# Recognition of a PilT domain protein by a minibinder

The target is a bacterial PilT domain protein. Its binding site is largely helical, with an apolar pocket lined by L45, G48, L49, M52, I61 and L65. Nearby lie a loop carrying K17, E18 and H19, and a helix that presents the basic K56 and R57, the aromatic Y60, and the acidic E63 and E67.

Target sequence: MKKIYLLDTNIISEFSKEHPNQNVIALYEARKNFCAISAITWQELIYGLERMPDGKRKTYIEECLVEYKEEFEIIPYDDFAAGICGQLSGKCSKEGRSLPYCDTQIAATAIANGMVLVTHNTTDFAEAAERSFLRMEDWFSVE

The starting design is a 72-residue minibinder that meets this site with its N-terminal loop and its first and third helices.

Starting sequence: QSLFMDDDYFSDEYFDRLFDRMSQVPPTPEELVKVYREFGVKLGMPPLRIMRIFYREKGMPLPPEAVRLLLQ

The predicted pose of the binder on its target:
């Protein structure tokens, strides 16, 4: 199935919350066959898990991550995405601005694969979006 | 800022209370749904994840009827 939507870390982590945003859930359920996550998002999820103290809370998140690994295609960070990331970062740096490292890698993955980046933190991607054809959607803000 | 650890996520205290409550009722879909509603857990994936963990700790298989009910 061709993937259309690249879900960022904050969208995926919504599915682990006690009271997840219902717009995020509804849109995901309608679009789930077209959703993927980047290898960078997977790295961030594992990092978040490994930082947690042992306990039932951590065990619950472990179960969530097992499900996400099975459910989502993980888009690799390859040389094509890395080239795009370098171009965006370099252009931004020449203009006296900086991009968050991991966010730029996620944005570059979306661009390299012709995907729509799904995020609630559109301001974190604003500099990249100004310098690229990055398409974004915010599933929290639908109505 | 720490992923998974802010107040938007279930706490250890929440799970301690929930698992204690789940141990006090028959492990049937009807009774477990009552416990989940008491704790504000909506039907769907959170109840299924919680039930997998609960039965795993008890060394018991996850009942198929409970799985069907909770997956909606």
């Amino acid at each position: 199935m061709k993937k259309i939507y690249l879900l960022d870390t904050n969208i995926i982590s919504e599915f682990s919350k006690e009271h997840p945003n219902q717009n995020v859930i509804a849109l995901y359920e309608a679009r789930k066959n077209f959703c993927a996550i980047s290898a960078i998002t997977w790295q961030e999820l594992i990092y978040g898990l490994e930082r947690m103290p042992d306990g039932k809370r951590k065990t619950y998140i472990e179960e969530c991550l097992v499900e996400y690994k099975e459910e989502f295609e993980i888009i690799p960070y390859d040389d094509f995405a890395a080239g795009i990331c370098g171009q965006l970062s370099g252009k931004c740096s020449k203009e006296g601005r900086s991009l968050p490292y991991c966010d730029t890698q996620i944005a570059a993955t979306a661009i390299a694969n012709g995907m729509v980046l799904v995020t609630h933190n559109t301001t974190d991607f604003a500099e990249a979006a100004e310098r690229s054809f990055l398409r974004m959607e915010d599933w929290f803000s639908v109505e | 800022q720490s992923l998974f650890m802010d107040d938007d996520y279930f706490s250890d205290e929440y799970f301690d209370r929930l698992f204690d409550r789940m141990s006090q009722v028959p492990p049937t879909p009807e009774e477990l749904v009552k416990v989940y509603r008491e704790f504000g857990v909506k039907l769907g994936m959170p109840p299924l994840r919680i039930m997998r963990i609960f039965y795993r700790e008890k060394g018991m298989p996850l009942p198929p009827e409970a799985v069907r009910l909770l997956l909606q």

All structures and effects described here come from computation, and none has been measured by experiment. Each mutant is made from the running best, initially the starting design, and compared with it.

## The binder's first and third helices

D20->A, in the binder's first helix, is predicted to be neutral. Neither the aspartate nor the alanine makes a lasting contact with the target, so the charge here appears to contribute little to recognition. The starting design remains the running best.

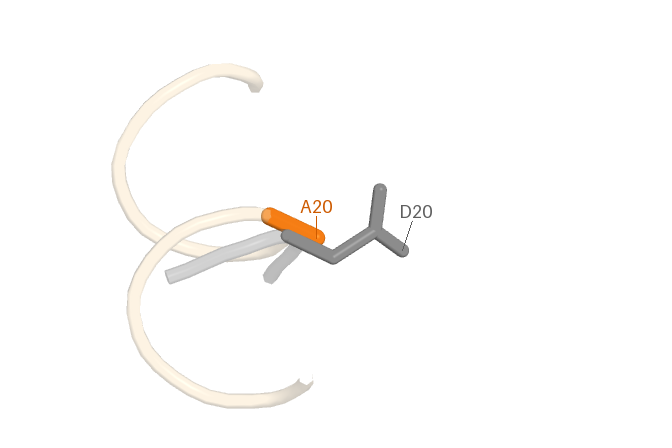
D20->A, with no target residue near enough to draw; in all close-ups the old side chain is gray, the new one orange and target residues blue. The close-ups each come from a single predicted structure, whose polar contacts are dashed; some don't hold up in repeat predictions, and the text doesn't count them.

F15->K, in the same helix, brings a large predicted loss and is discarded. The binder's phenylalanine lies against target K56, R57 and Y60, whereas the lysine mutant cannot be placed on the target with confidence. A likely reason is that the hydrocarbon stems of K56 and R57 welcome an apolar neighbor, while their charged tips repel another cation.

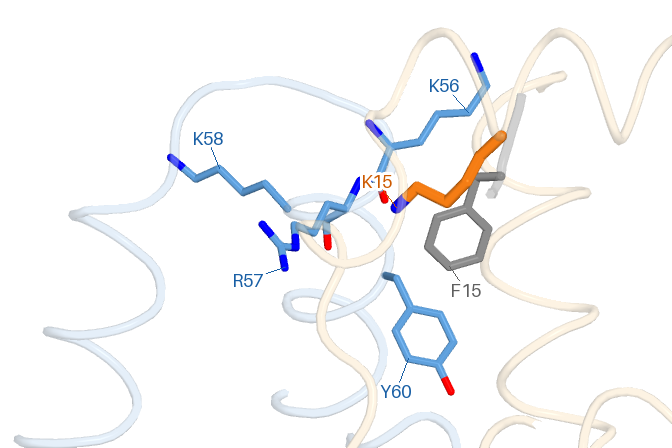
F15->K, laid onto the earlier design's pose, with target K56, R57, K58 and Y60.

With R49->N in the third helix, predicted binding is weaker, and arginine stays. Its long side chain runs along target Y60, E63, C64 and E67, hydrogen bonds to Y60 and the backbone of target F15, and forms a salt bridge with E67. Asparagine only packs against Y60 and E63. Binder R52 also loses its salt bridge to E63, although binder M45 gains contact with target Y68. This mutant alone cannot tell whether reach or charge matters more.

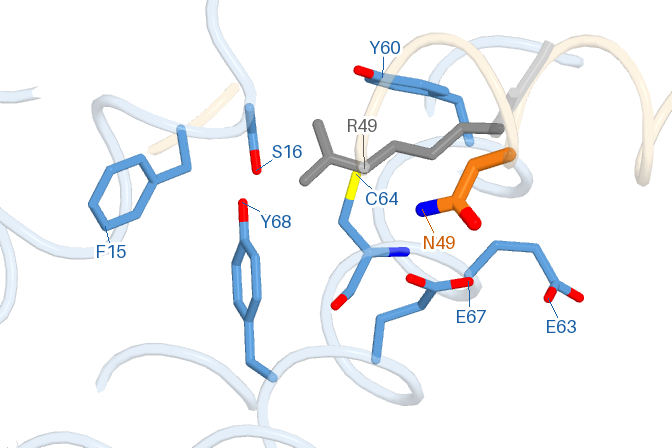
R49->N, with target F15, S16, Y60, E63, C64, E67 and Y68.

## Around the target's K17–E18 loop and K56

K42->P, in the loop before the binder's third helix, yields a predicted gain and becomes the running best. The lysine only grazes target Q22, whereas proline rests against target E18 and P20. Its compact ring plausibly fits the target's loop better than a flexible chain does, and its restricted backbone may also steady the binder's own loop.

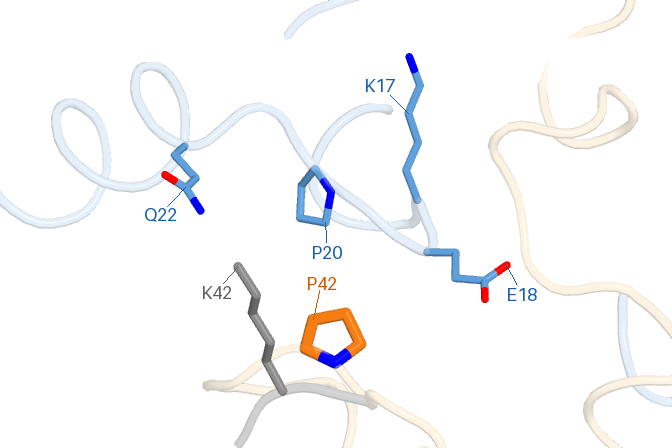
K42->P, with target K17, E18, P20 and Q22.

F10->Y, in the binder's N-terminal loop, scores far below the running best and is dropped. Both rings pack against target E18 and Y60, and both residues hydrogen bond through their backbone to target R57. The contacts therefore do not explain the loss. The added hydroxyl may be hard to accommodate between the two proteins.

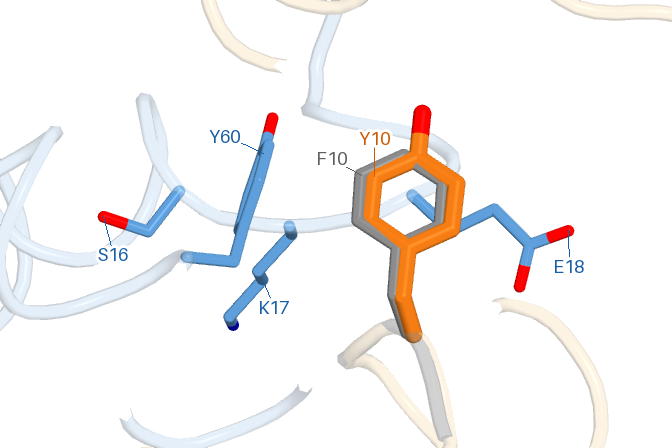
F10->Y, with target S16, K17, E18 and Y60.

D16->Y, in the first helix, makes the design much less likely to bind, by the model. The aspartate forms a salt bridge with target K56, and the tyrosine mutant has no reliable bound arrangement. Either the missing charge or the bulky ring could be responsible. D16 is retained.

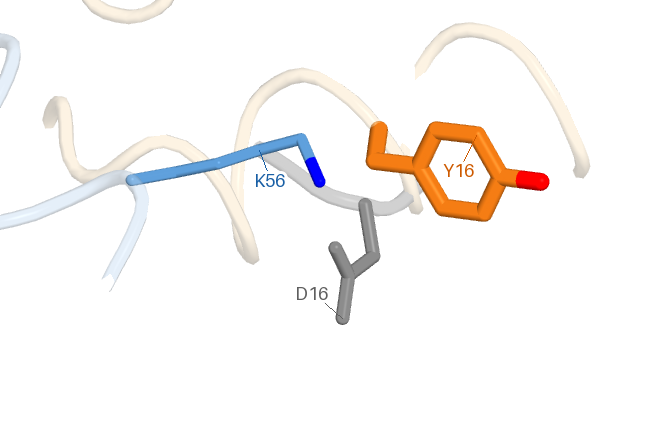
D16->Y, laid onto the earlier design's pose, with target K56.

S11->Y, just before the first helix, is predicted to be strongly deleterious and is not kept. The serine merely brushes target R57, yet with tyrosine the model finds no convincing complex. A residue with little contact can still be constrained: there may be no room for a ring, or serine may help shape the entry into the helix.

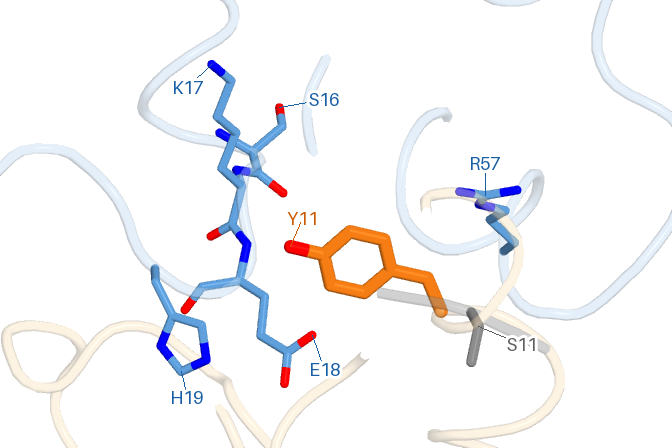
S11->Y, laid onto the earlier design's pose, with target S16, K17, E18, H19 and R57.

For F10->M the result is a predicted loss, less severe than with tyrosine. Methionine preserves the packing on target E18 and Y60 and the backbone hydrogen bond to R57, and binder Q1 gains a backbone hydrogen bond to target R51. Again the contacts offer no explanation. Together, the two substitutions suggest a preference for a flat, rigid, wholly apolar side chain, and F10 stays.

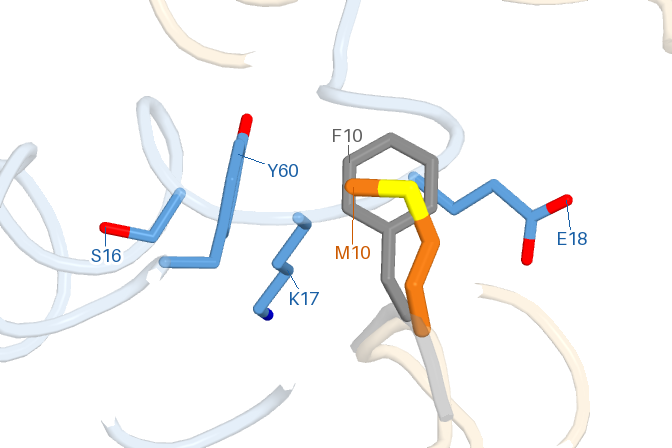
F10->M, with target S16, K17, E18 and Y60.

The neighboring loop substitution Y9->R scores below the running best and is set aside. Tyrosine hydrogen bonds to target S13 and lies against S16 and K17. Arginine turns instead to target E18, adding packing, a salt bridge and a backbone hydrogen bond.

The surrounding loop rearranges as well. Binder L3 gains contact with target T9, F4 a backbone hydrogen bond to target R57, and D6 a salt bridge with target K17. However, binder M5 leaves target M52, and both M5 and D6 lose their backbone hydrogen bonds to R57. The new charge pairs apparently do not repay the disturbance to the loop's original fit.

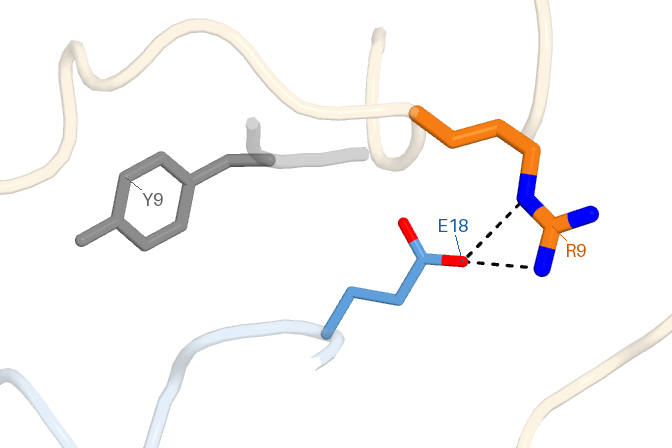
Y9->R, with the old binder laid onto the new pose and target E18 drawn.

## The target's acidic patch and apolar pocket

R49->M, in the third helix, leaves predicted binding about the same, so the running best keeps arginine. Methionine gives up the hydrogen bonds and the salt bridge but still spans target Y60, E63, C64 and E67. Elsewhere, binder F10 gains contact with target K17 and binder M45 with target E67 and Y68, while binder F4 loses touch with target L49. Set beside the shorter asparagine, this suggests that reach and packing matter more than charge at position 49, though the new contacts may also compensate.

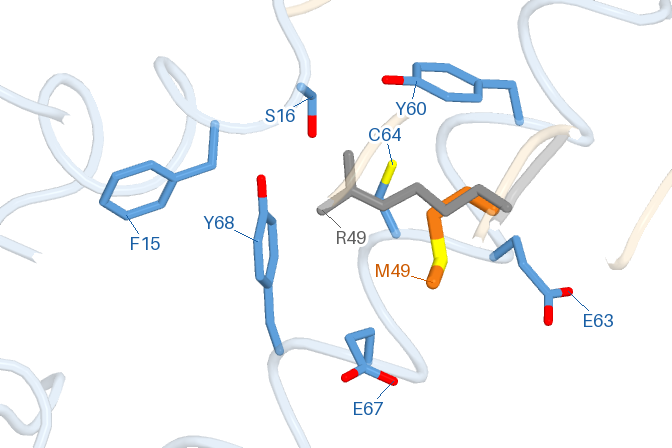
R49->M, with target F15, S16, Y60, E63, C64, E67 and Y68.

A large predicted loss follows F4->L in the N-terminal loop, and the substitution is rejected. The phenylalanine sits in the pocket formed by target L45, G48, L49, M52, I61 and L65. With leucine, no dependable binding mode emerges. Hydrophobicity alone seems insufficient, probably because the smaller, branched side chain cannot fill the space as the ring does.

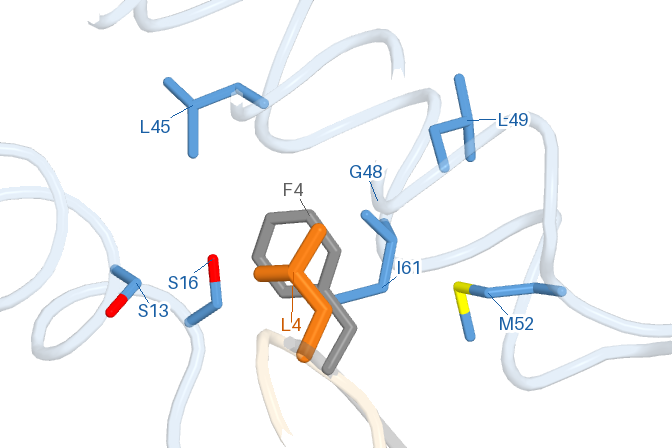
F4->L, with target S13, S16, L45, G48, L49, M52 and I61.

## The K56–Y60 face and its surroundings

F15->L, in the binder's first helix, is predicted to be beneficial and joins P42 in the new running best. Leucine keeps the packing on target K56 and Y60 but no longer reaches R57. Binder F4 gains contact with target S16, P42 with target H19, and R52 with target E63. A somewhat smaller apolar residue may let the whole binder settle more closely.

Binder D16 loses its salt bridge to K56 in this mutant. That pairing is thus dispensable here, which hints that the earlier tyrosine did more than remove a charge.

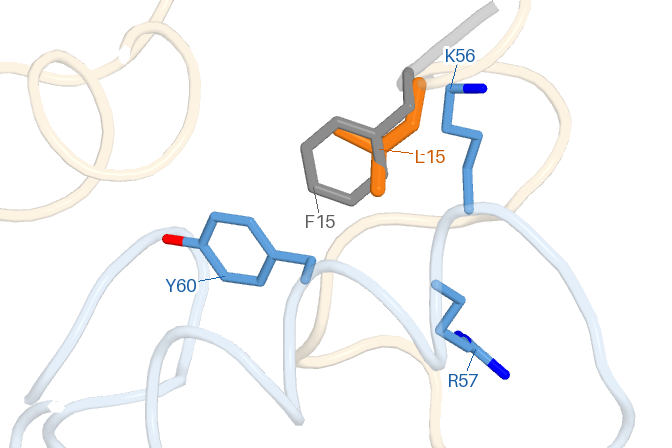
F15->L, with target K56, R57 and Y60.

D8->E, in the N-terminal loop, scores level with the running best and is not carried forward. Both acids pack against target K17, form a salt bridge with it, and make a backbone-to-backbone hydrogen bond with target E18. Binder L3 loses contact with target G48, at no evident cost. The flexible lysine can presumably meet a carboxylate at either length.

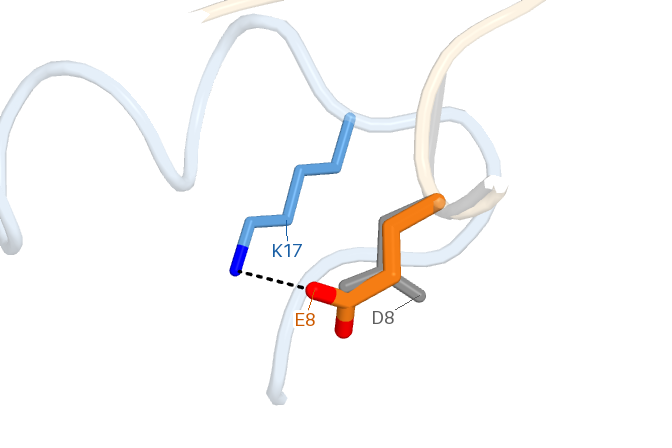
D8->E, with target K17.

Predicted binding is far weaker with E57->L in the third helix, so glutamate stays. It forms a salt bridge with target K56, whereas leucine makes no persistent contact. Binder D16 recovers its own bridge to K56, but binder F4 loses target S16 and P42 loses target H19. The two acids seem not to be interchangeable, perhaps because the pairing from position 57 helps hold the binder in its closer fit.

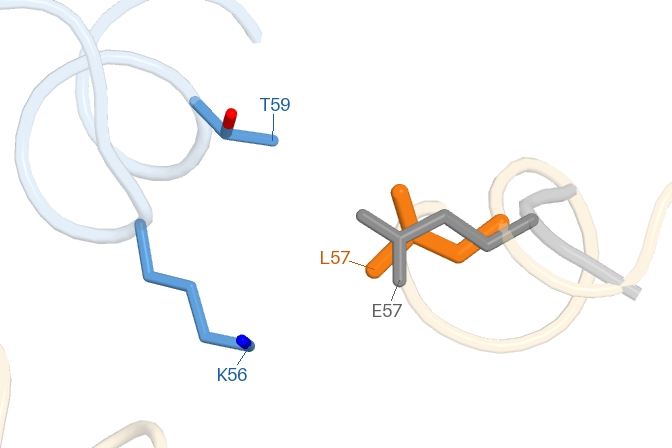
E57->L, with target K56 and T59.

M45->G, at the start of the third helix, produces no appreciable predicted gain or loss, and the running best is unchanged. Methionine leans on target F15, while glycine has no stable contact. This packing appears to be peripheral and to add little.

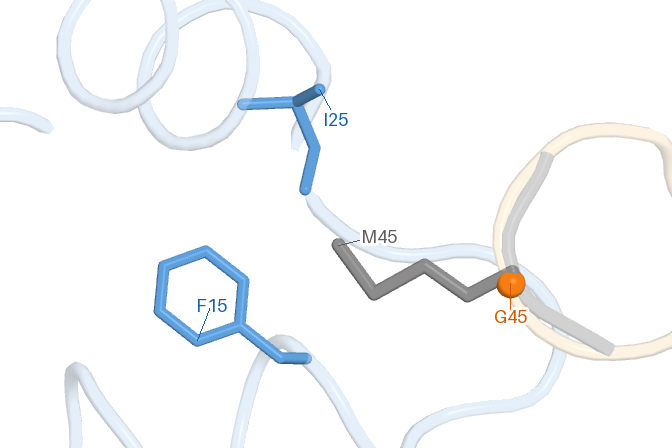
M45->G, with target F15 and I25.

L15->A, in the first helix, scores far below the running best and is not adopted. Leucine touches both target K56 and Y60, but alanine reaches only K56. Binder F4 loses target S16, and binder F10 and P42 both lose target E18. New hydrogen bonds, from the backbone of binder F4 to target R57 and from binder Y9 to the backbone of target S13, do not compensate, nor does packing of Y9 on R57. Taken with phenylalanine and lysine, the result suggests that position 15 needs an apolar side chain large enough to meet Y60.

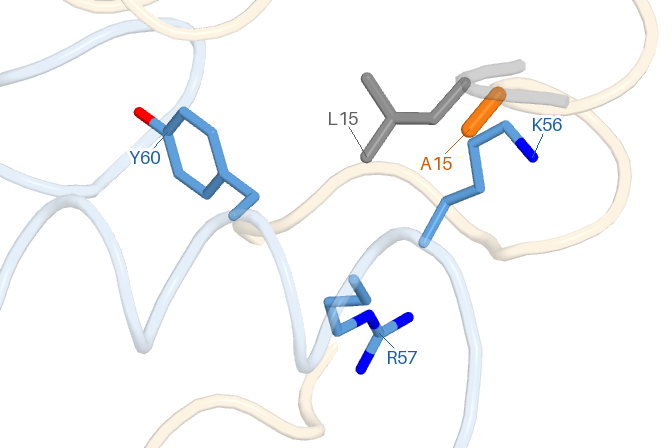
L15->A, with target K56, R57 and Y60.

## What the target wants from a binder

The best design overall carries F15->L/K42->P. It shows a large predicted gain over the starting design, and its interface is modelled with confidence.

Final sequence: QSLFMDDDYFSDEYLDRLFDRMSQVPPTPEELVKVYREFGVPLGMPPLRIMRIFYREKGMPLPPEAVRLLLQ

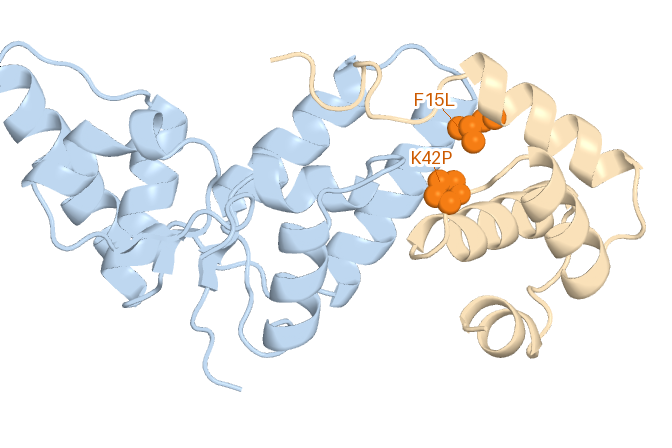
The whole final complex, with the target in pale blue, the binder in pale orange and the side chains that differ from the start as orange spheres.

The predictions favor a binder with well-fitted apolar side chains: phenylalanine at position 4 in the target's pocket, phenylalanine at 10 between target E18 and Y60, and leucine at 15 against target K56 and Y60. They also favor tyrosine at 9 and proline at 42 beside the target's K17–H19 loop, and a long side chain at 49, either arginine or methionine, along the Y60 helix.

Among the charged positions, the predictions support glutamate at binder position 57, paired with target K56, and accept either acid at 8 opposite target K17. Binder positions 20 and 45 tolerate loss of their side chains.

The same predictions argue against leucine at 4 or 57, arginine at 9, methionine at 10, tyrosine at 10, 11 or 16, lysine or alanine at 15, and asparagine at 49. In the model, each part of this site has its own preferred size and shape, and extra polar contacts do not reliably make up for a poorer fit.